A leucine on one strand of the bacterial divalent cation tolerance protein CutA lies under both helices of the starting design, a 74-residue minibinder. Around this leucine, the target offers a largely hydrophobic sheet with acidic residues in an adjoining loop. All structures and binding effects here are computed, not measured, and may be mistaken.

Target sequence: MDVKLIVFTCSPDVADQITIQAAEHRLASQIYELPVGAHYLWSMPPRVASGVTLVMITRSDLSDELYEIILELCAPELAAIVSLPIEDVHKPYVKWMARYLAH

Starting design: SNDKQNQLLLINIIALVVAAIIALQIGKLSDESKQILQKAKDQLEPFAKDPKIKEDKRKTAESLITIIEDILKQ

Binder helix 1 lies across the sheet, and helix 2 meets that leucine, L84, and target P85. The loop between the helices forms backbone hydrogen bonds with target P85 and E87. Every mutation is in the binder and is made on the running best, initially the starting design.

## Step 1: positions 20 and 29

A20->V/L29->I introduces β-branched side chains where A20 grazes target L84 and L29 grazes target P85 and E87. The pair is strongly disfavored by the calculation, which finds no reliable binding mode. Branching near the backbone may crowd either spot.

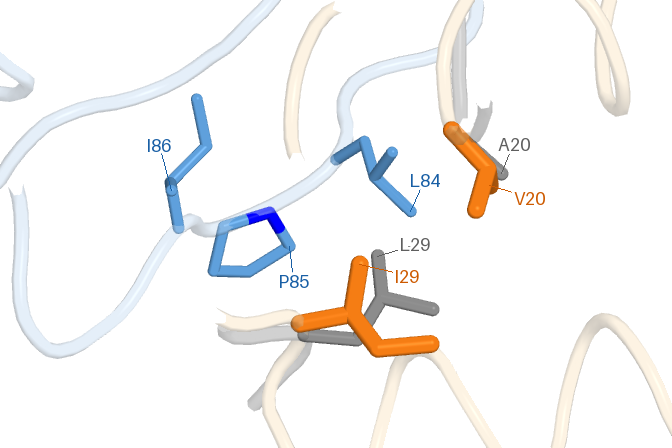
A20->V and L29->I near target L84, P85 and I86, with old side chains in gray, new ones in orange and target residues in blue. The close-ups each come from a single predicted structure, whose polar contacts are dashed; the description keeps to bonds found in a majority of the models.

## Step 2: positions 7, 11 and 33

In Q7->N/I11->L/S33->T, Q7 has no persistent partner, I11 brushes target T9, and S33 rests on target L84 while hydrogen-bonding to the backbone of P85. The variant ranks far worse, with no dependable placement. Threonine keeps a hydroxyl, but its extra methyl may not fit; the other mutations could also be responsible.

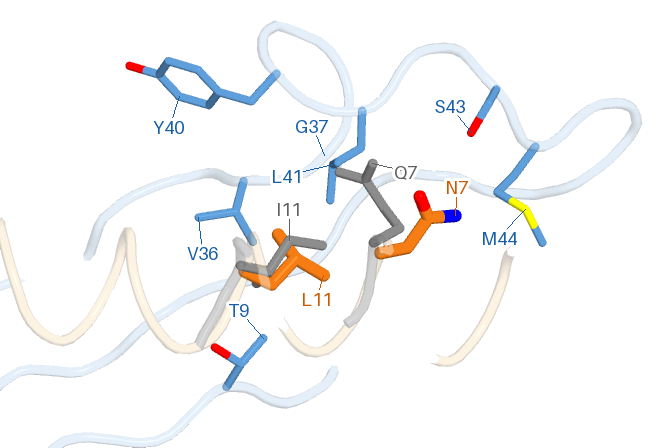
Q7->N and I11->L, with target residues including T9, V36 and G37.

## Step 3: positions 19, 20 and 36

A19->K/A20->S/I36->V alters A19, seated on target V7 and V55, along with A20 and I36, which touch target L84 lightly and closely, respectively. It scores far below the running best, and its docking is uncertain. A long, charged lysine on a hydrophobic patch is the likeliest cause, though it is not tested alone.

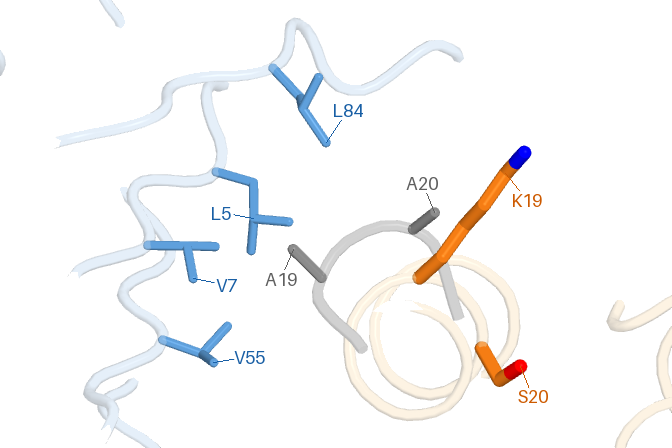
A19->K and A20->S with target L5, V7, V55 and L84.

## Step 4: positions 12 and 27

N12->I/G27->A replaces an asparagine that skims target A80 and a loop glycine that skims target I86 through V89. The calculation strongly disfavors the result and cannot place it reliably. The turn may need a backbone shape that glycine adopts easily, although an effect of N12->I cannot be excluded.

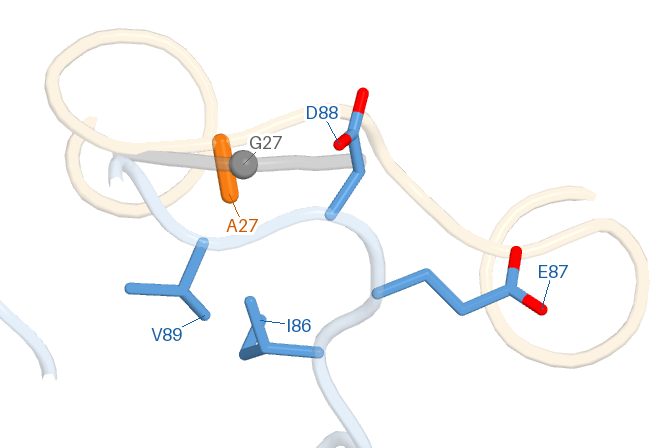
G27->A beside target I86, E87, D88 and V89.

## Step 5: positions 4, 8 and 15

K4->R/L8->H/A15->D changes two residues without lasting contacts, plus A15, which lightly touches target V7 and T53. This design ranks worse. R4 remains free, H8 grazes target A80, and D15 sits on target V7 with hydrogen bonds to T9 and T53.

Binder L29 gains packing on target L84, but binder L16, A19 and S30 lose theirs on target L84, V55 and P85, respectively. The new hydrogen bonds may not repay that loss and the cost of partly burying a carboxylate.

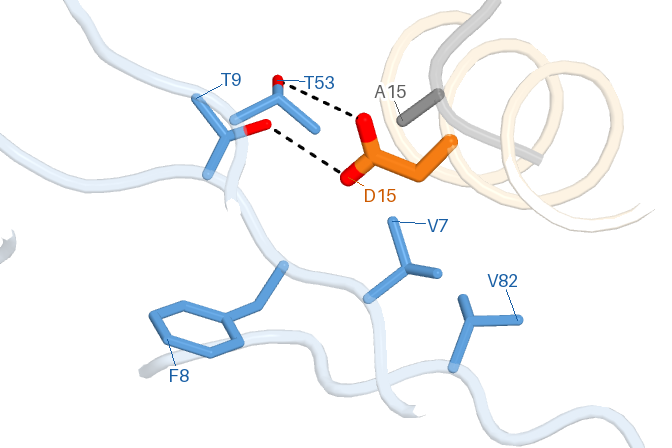
A15->D among target V7, F8, T9, T53 and V82.

## Step 6: positions 11 and 23

I11->S/A23->V shrinks a residue at the fringe of target T9 and enlarges one lying against target I86. The variant scores far below the running best and has no trustworthy bound structure. Lost hydrophobic surface at 11 or an awkward valine fit at 23 could be responsible.

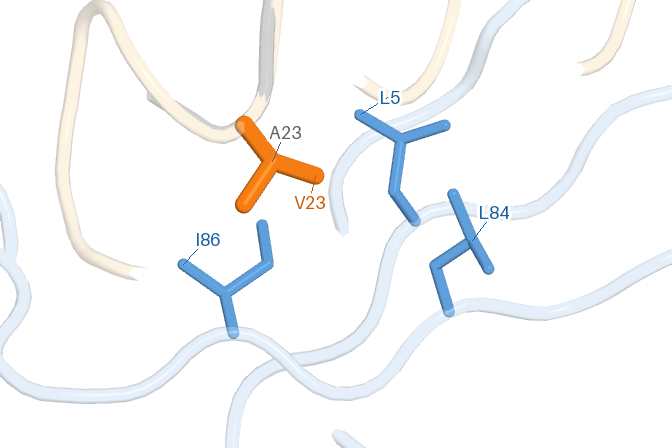
A23->V facing target L5, L84 and I86.

## Step 7: positions 16 and 31

L16->G/D31->H removes a leucine packed against target L84 and replaces an aspartate in marginal contact with target E87. It is predicted to destabilize the complex greatly, and no reliable arrangement emerges. Glycine at 16 plausibly both strips away hydrophobic contact and loosens the helix.

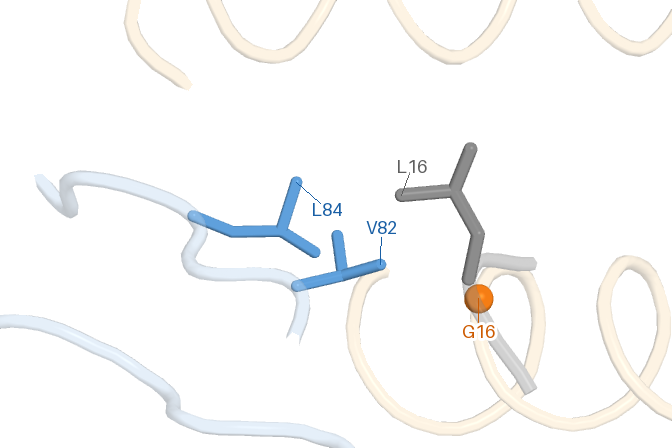
L16->G beside target V82 and L84.

## Step 8: position 28

K28->L replaces a loop lysine that lies along target D88, forms a salt bridge with it, and shares a backbone hydrogen bond with target E87. This single mutation ranks far worse and leaves the docking unresolved. Leucine can still make backbone hydrogen bonds, so the lost charge pairing is the probable cause.

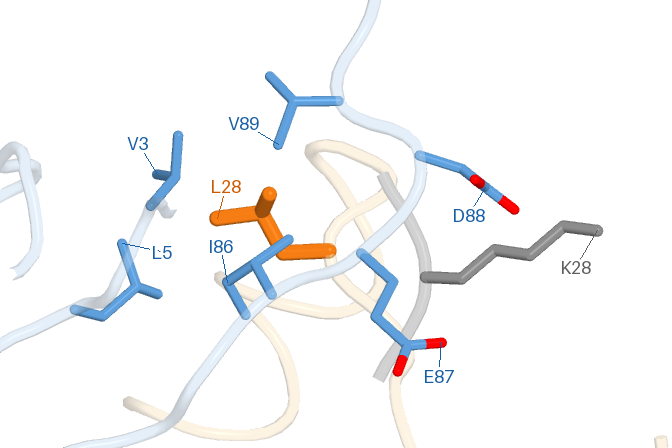
K28->L laid onto the earlier design's pose, with target residues including E87 and D88.

## Step 9: positions 8, 18 and 33

L8->I/V18->F/S33->N involves the uncontacted L8, the V18 that rests on target L34, and the serine at target L84 and P85. The combination is strongly disfavored, without a credible binding mode. Either phenylalanine or asparagine may be too large for the space it inherits.

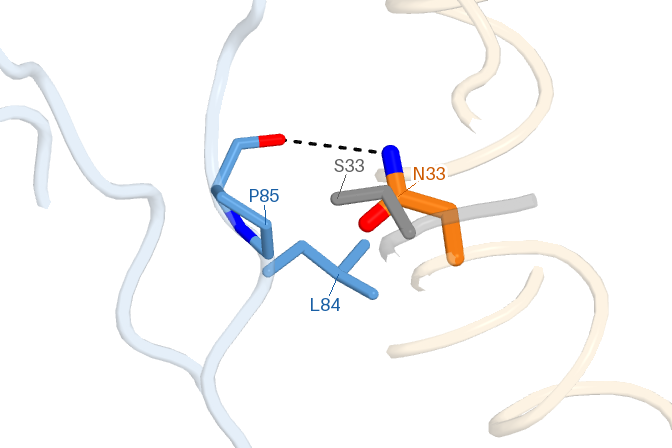
S33->N next to target L84 and P85.

## Step 10: positions 7, 20 and 33

Q7->R/A20->V/S33->A changes the unengaged Q7, the alanine grazing target L84, and the serine bonded to the backbone of target P85. The design scores far below the running best and is not placed with confidence. Alanine cannot supply the serine's hydrogen bond, but A20->V also appears in step 1, so the cause is ambiguous.

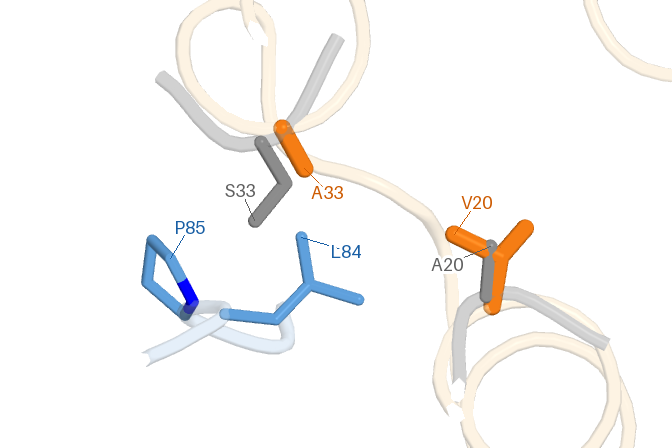
S33->A and A20->V around target L84 and P85.

## Step 11: positions 16 and 28

L16->F/K28->P revisits the leucine on target L84 and the lysine paired with target E87 and D88. It ranks far worse, with no dependable complex. Proline lacks both a positive charge and a backbone NH, which may suffice to explain this, leaving the effect of phenylalanine unknown.

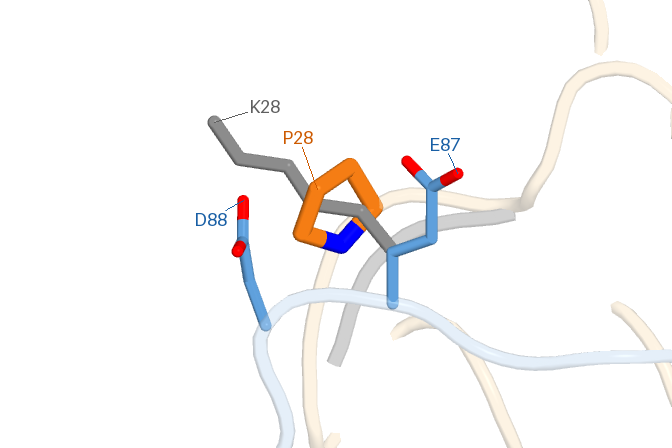
K28->P laid onto the earlier design's pose, beside target E87 and D88.

## Step 12: positions 15 and 31

A15->G/D31->P changes residues in light contact, A15 with target V7 and T53, and D31 with target E87. The pair is favored by the calculation and becomes the running best. G15 now also grazes target V55, while P31 still brushes target E87. Binder I11 gains packing on target V36, and binder I26 on target Y93.

Glycine may let helix 1 settle closer to the sheet. Proline suits the start of a helix and removes a negative charge near target E87. Their contributions cannot be separated.

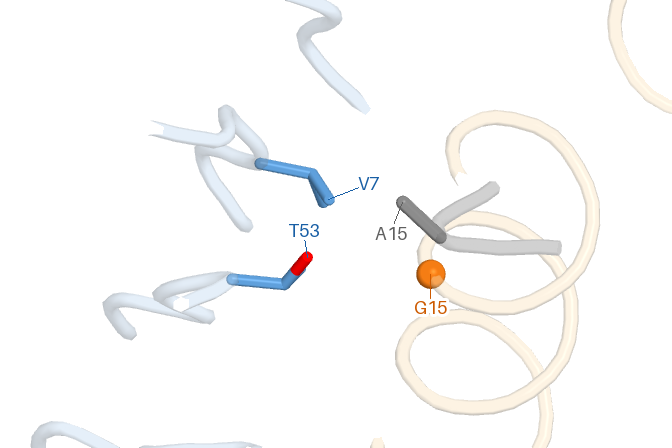
A15->G over target V7 and T53.

## Step 13: position 23

A23->I enlarges the alanine lying against target I86. It is predicted to stabilize the complex and is carried forward. I23 reaches target L5 and L84 as well as I86, apparently filling hydrophobic space that alanine leaves empty.

Binder A19 shifts from target V55 to L5, binder I26 loses packing on target I86, and binder S30 loses its backbone-to-backbone hydrogen bond with target P85. The valine of step 6 may have been too short, or its effect masked by I11->S.

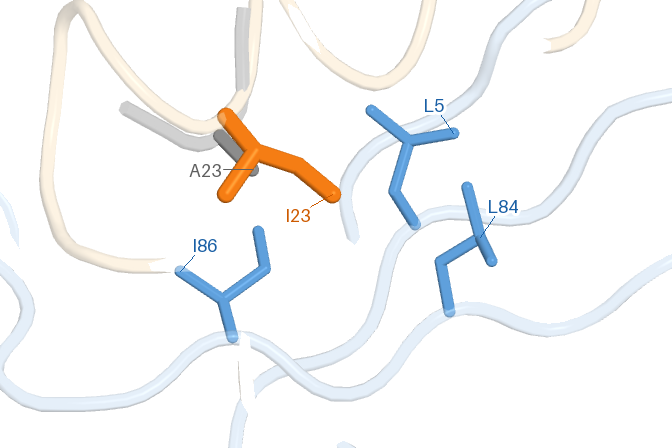
A23->I among target L5, L84 and I86.

## Step 14: position 25

Q25->D replaces a glutamine that only skims target H90. The variant ranks about level with the running best and is not retained. Aspartate makes the same faint contact, suggesting that this side chain contributes little to the interface.

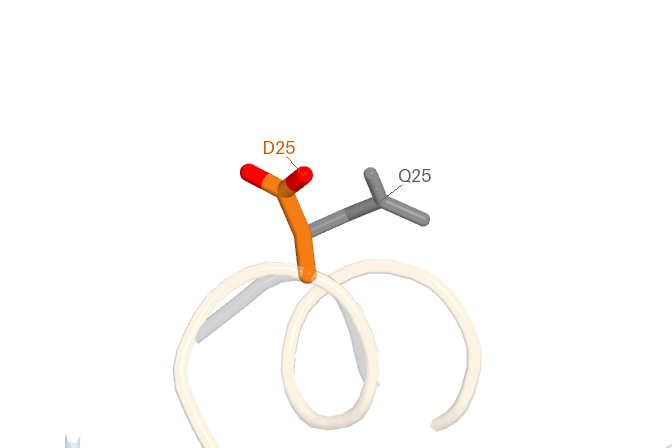
Q25->D, with no target residue close enough to be drawn.

## Step 15: position 23

I23->L substitutes an isomer for the isoleucine nestled among target L5, L84 and I86. The calculation strongly disfavors it and gives no reliable placement. Since size and hydrophobicity are nearly unchanged, shape probably matters: leucine branches farther from the backbone and may collide where isoleucine fits and alanine leaves room.

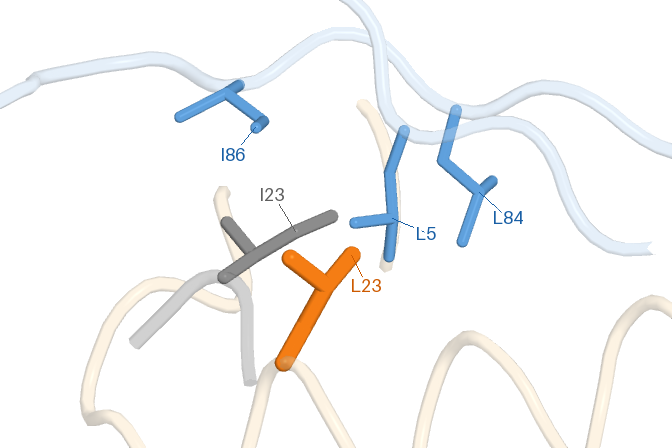
I23->L against target L5, L84 and I86.

## Step 16: positions 26 and 33

In I26->L/S33->Y, I26 contacts target I57 and Y93 and shares a backbone hydrogen bond with target H90, while S33 engages target L84 and P85. The variant scores far below the running best, its bound position uncertain. Tyrosine probably overfills the serine's space, though leucine may also fit poorly at 26.

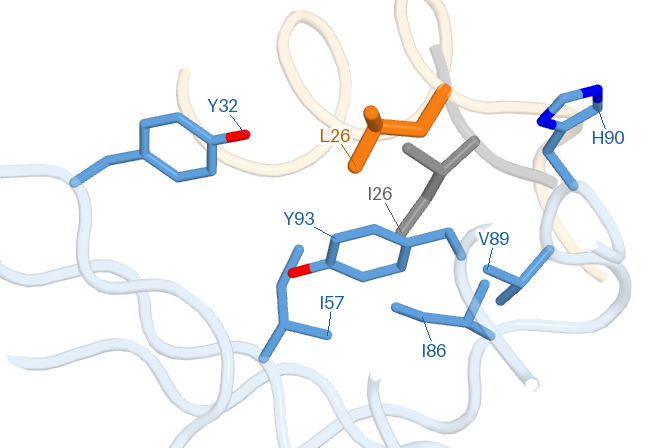
I26->L with target residues including I57, H90 and Y93.

## Step 17: positions 4, 14 and 30

K4->A/I14->K/S30->A changes K4, which now lies against target P46, the uncontacted I14, and S30, which rests on target P85 and E87 and hydrogen-bonds to the P85 backbone. This design ranks better and becomes the running best. Neither A4 nor K14 holds a lasting contact. A30 keeps the packing and regains the backbone-to-backbone bond with target P85.

That bond may compensate for the lost hydroxyl, and lysine may suit a position away from the target better than isoleucine. No single mutation can be credited.

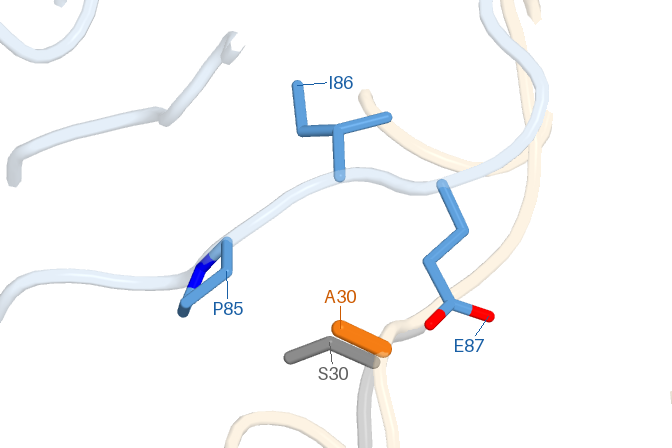
S30->A beside target P85, I86 and E87.

## The final design

The design from step 17 is the best overall. It carries K4->A/I14->K/A15->G/A23->I/S30->A/D31->P, ranks far better than the start, and has a confidently predicted interface.

Final sequence: SNDAQNQLLLINIKGLVVAAIIILQIGKLAPESKQILQKAKDQLEPFAKDPKIKEDKRKTAESLITIIEDILKQ

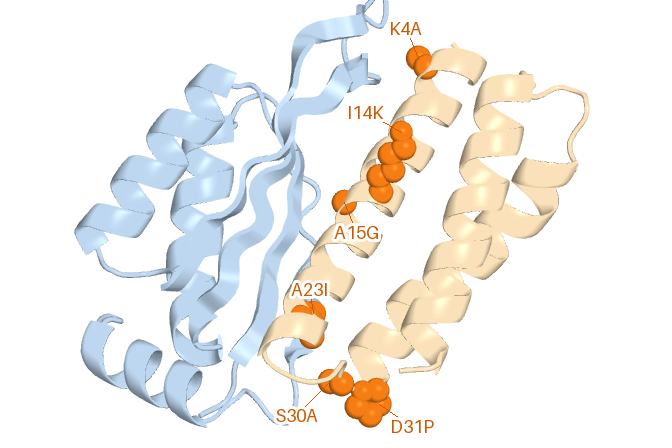
The whole final complex, with the target in pale blue, the binder in pale orange and side chains that differ from the start as orange spheres.

## What the target wants

The predictions favor an aliphatic face on helix 1. Binder I23 fits among target L5, L84 and I86, I22 covers target L5, Y32 and V55, and I26 meets target I57 and Y93. Binder I11, L16 and V18 extend this face to target V36, V82 and L34, while I36 in helix 2 covers target V82 and L84. Small residues appear preferable at binder positions 15, 19 and 20.

Along the target segment from P85 to H90, the predictions favor backbone hydrogen bonds from binder positions 26, 28 and 30, together with a lysine at 28 to pair with target D88. The best design also keeps G27 in the turn, has proline at the start of helix 2, and retains S33 for its bond to target P85.

The clearest mutations to avoid, each tested alone, are I23->L and K28->L. Charge at 15 or 19, glycine at 16, valine at 20 and replacements of G27 or S33 are also disfavored by the calculation, but only in combination with other mutations, so those cautions are less certain.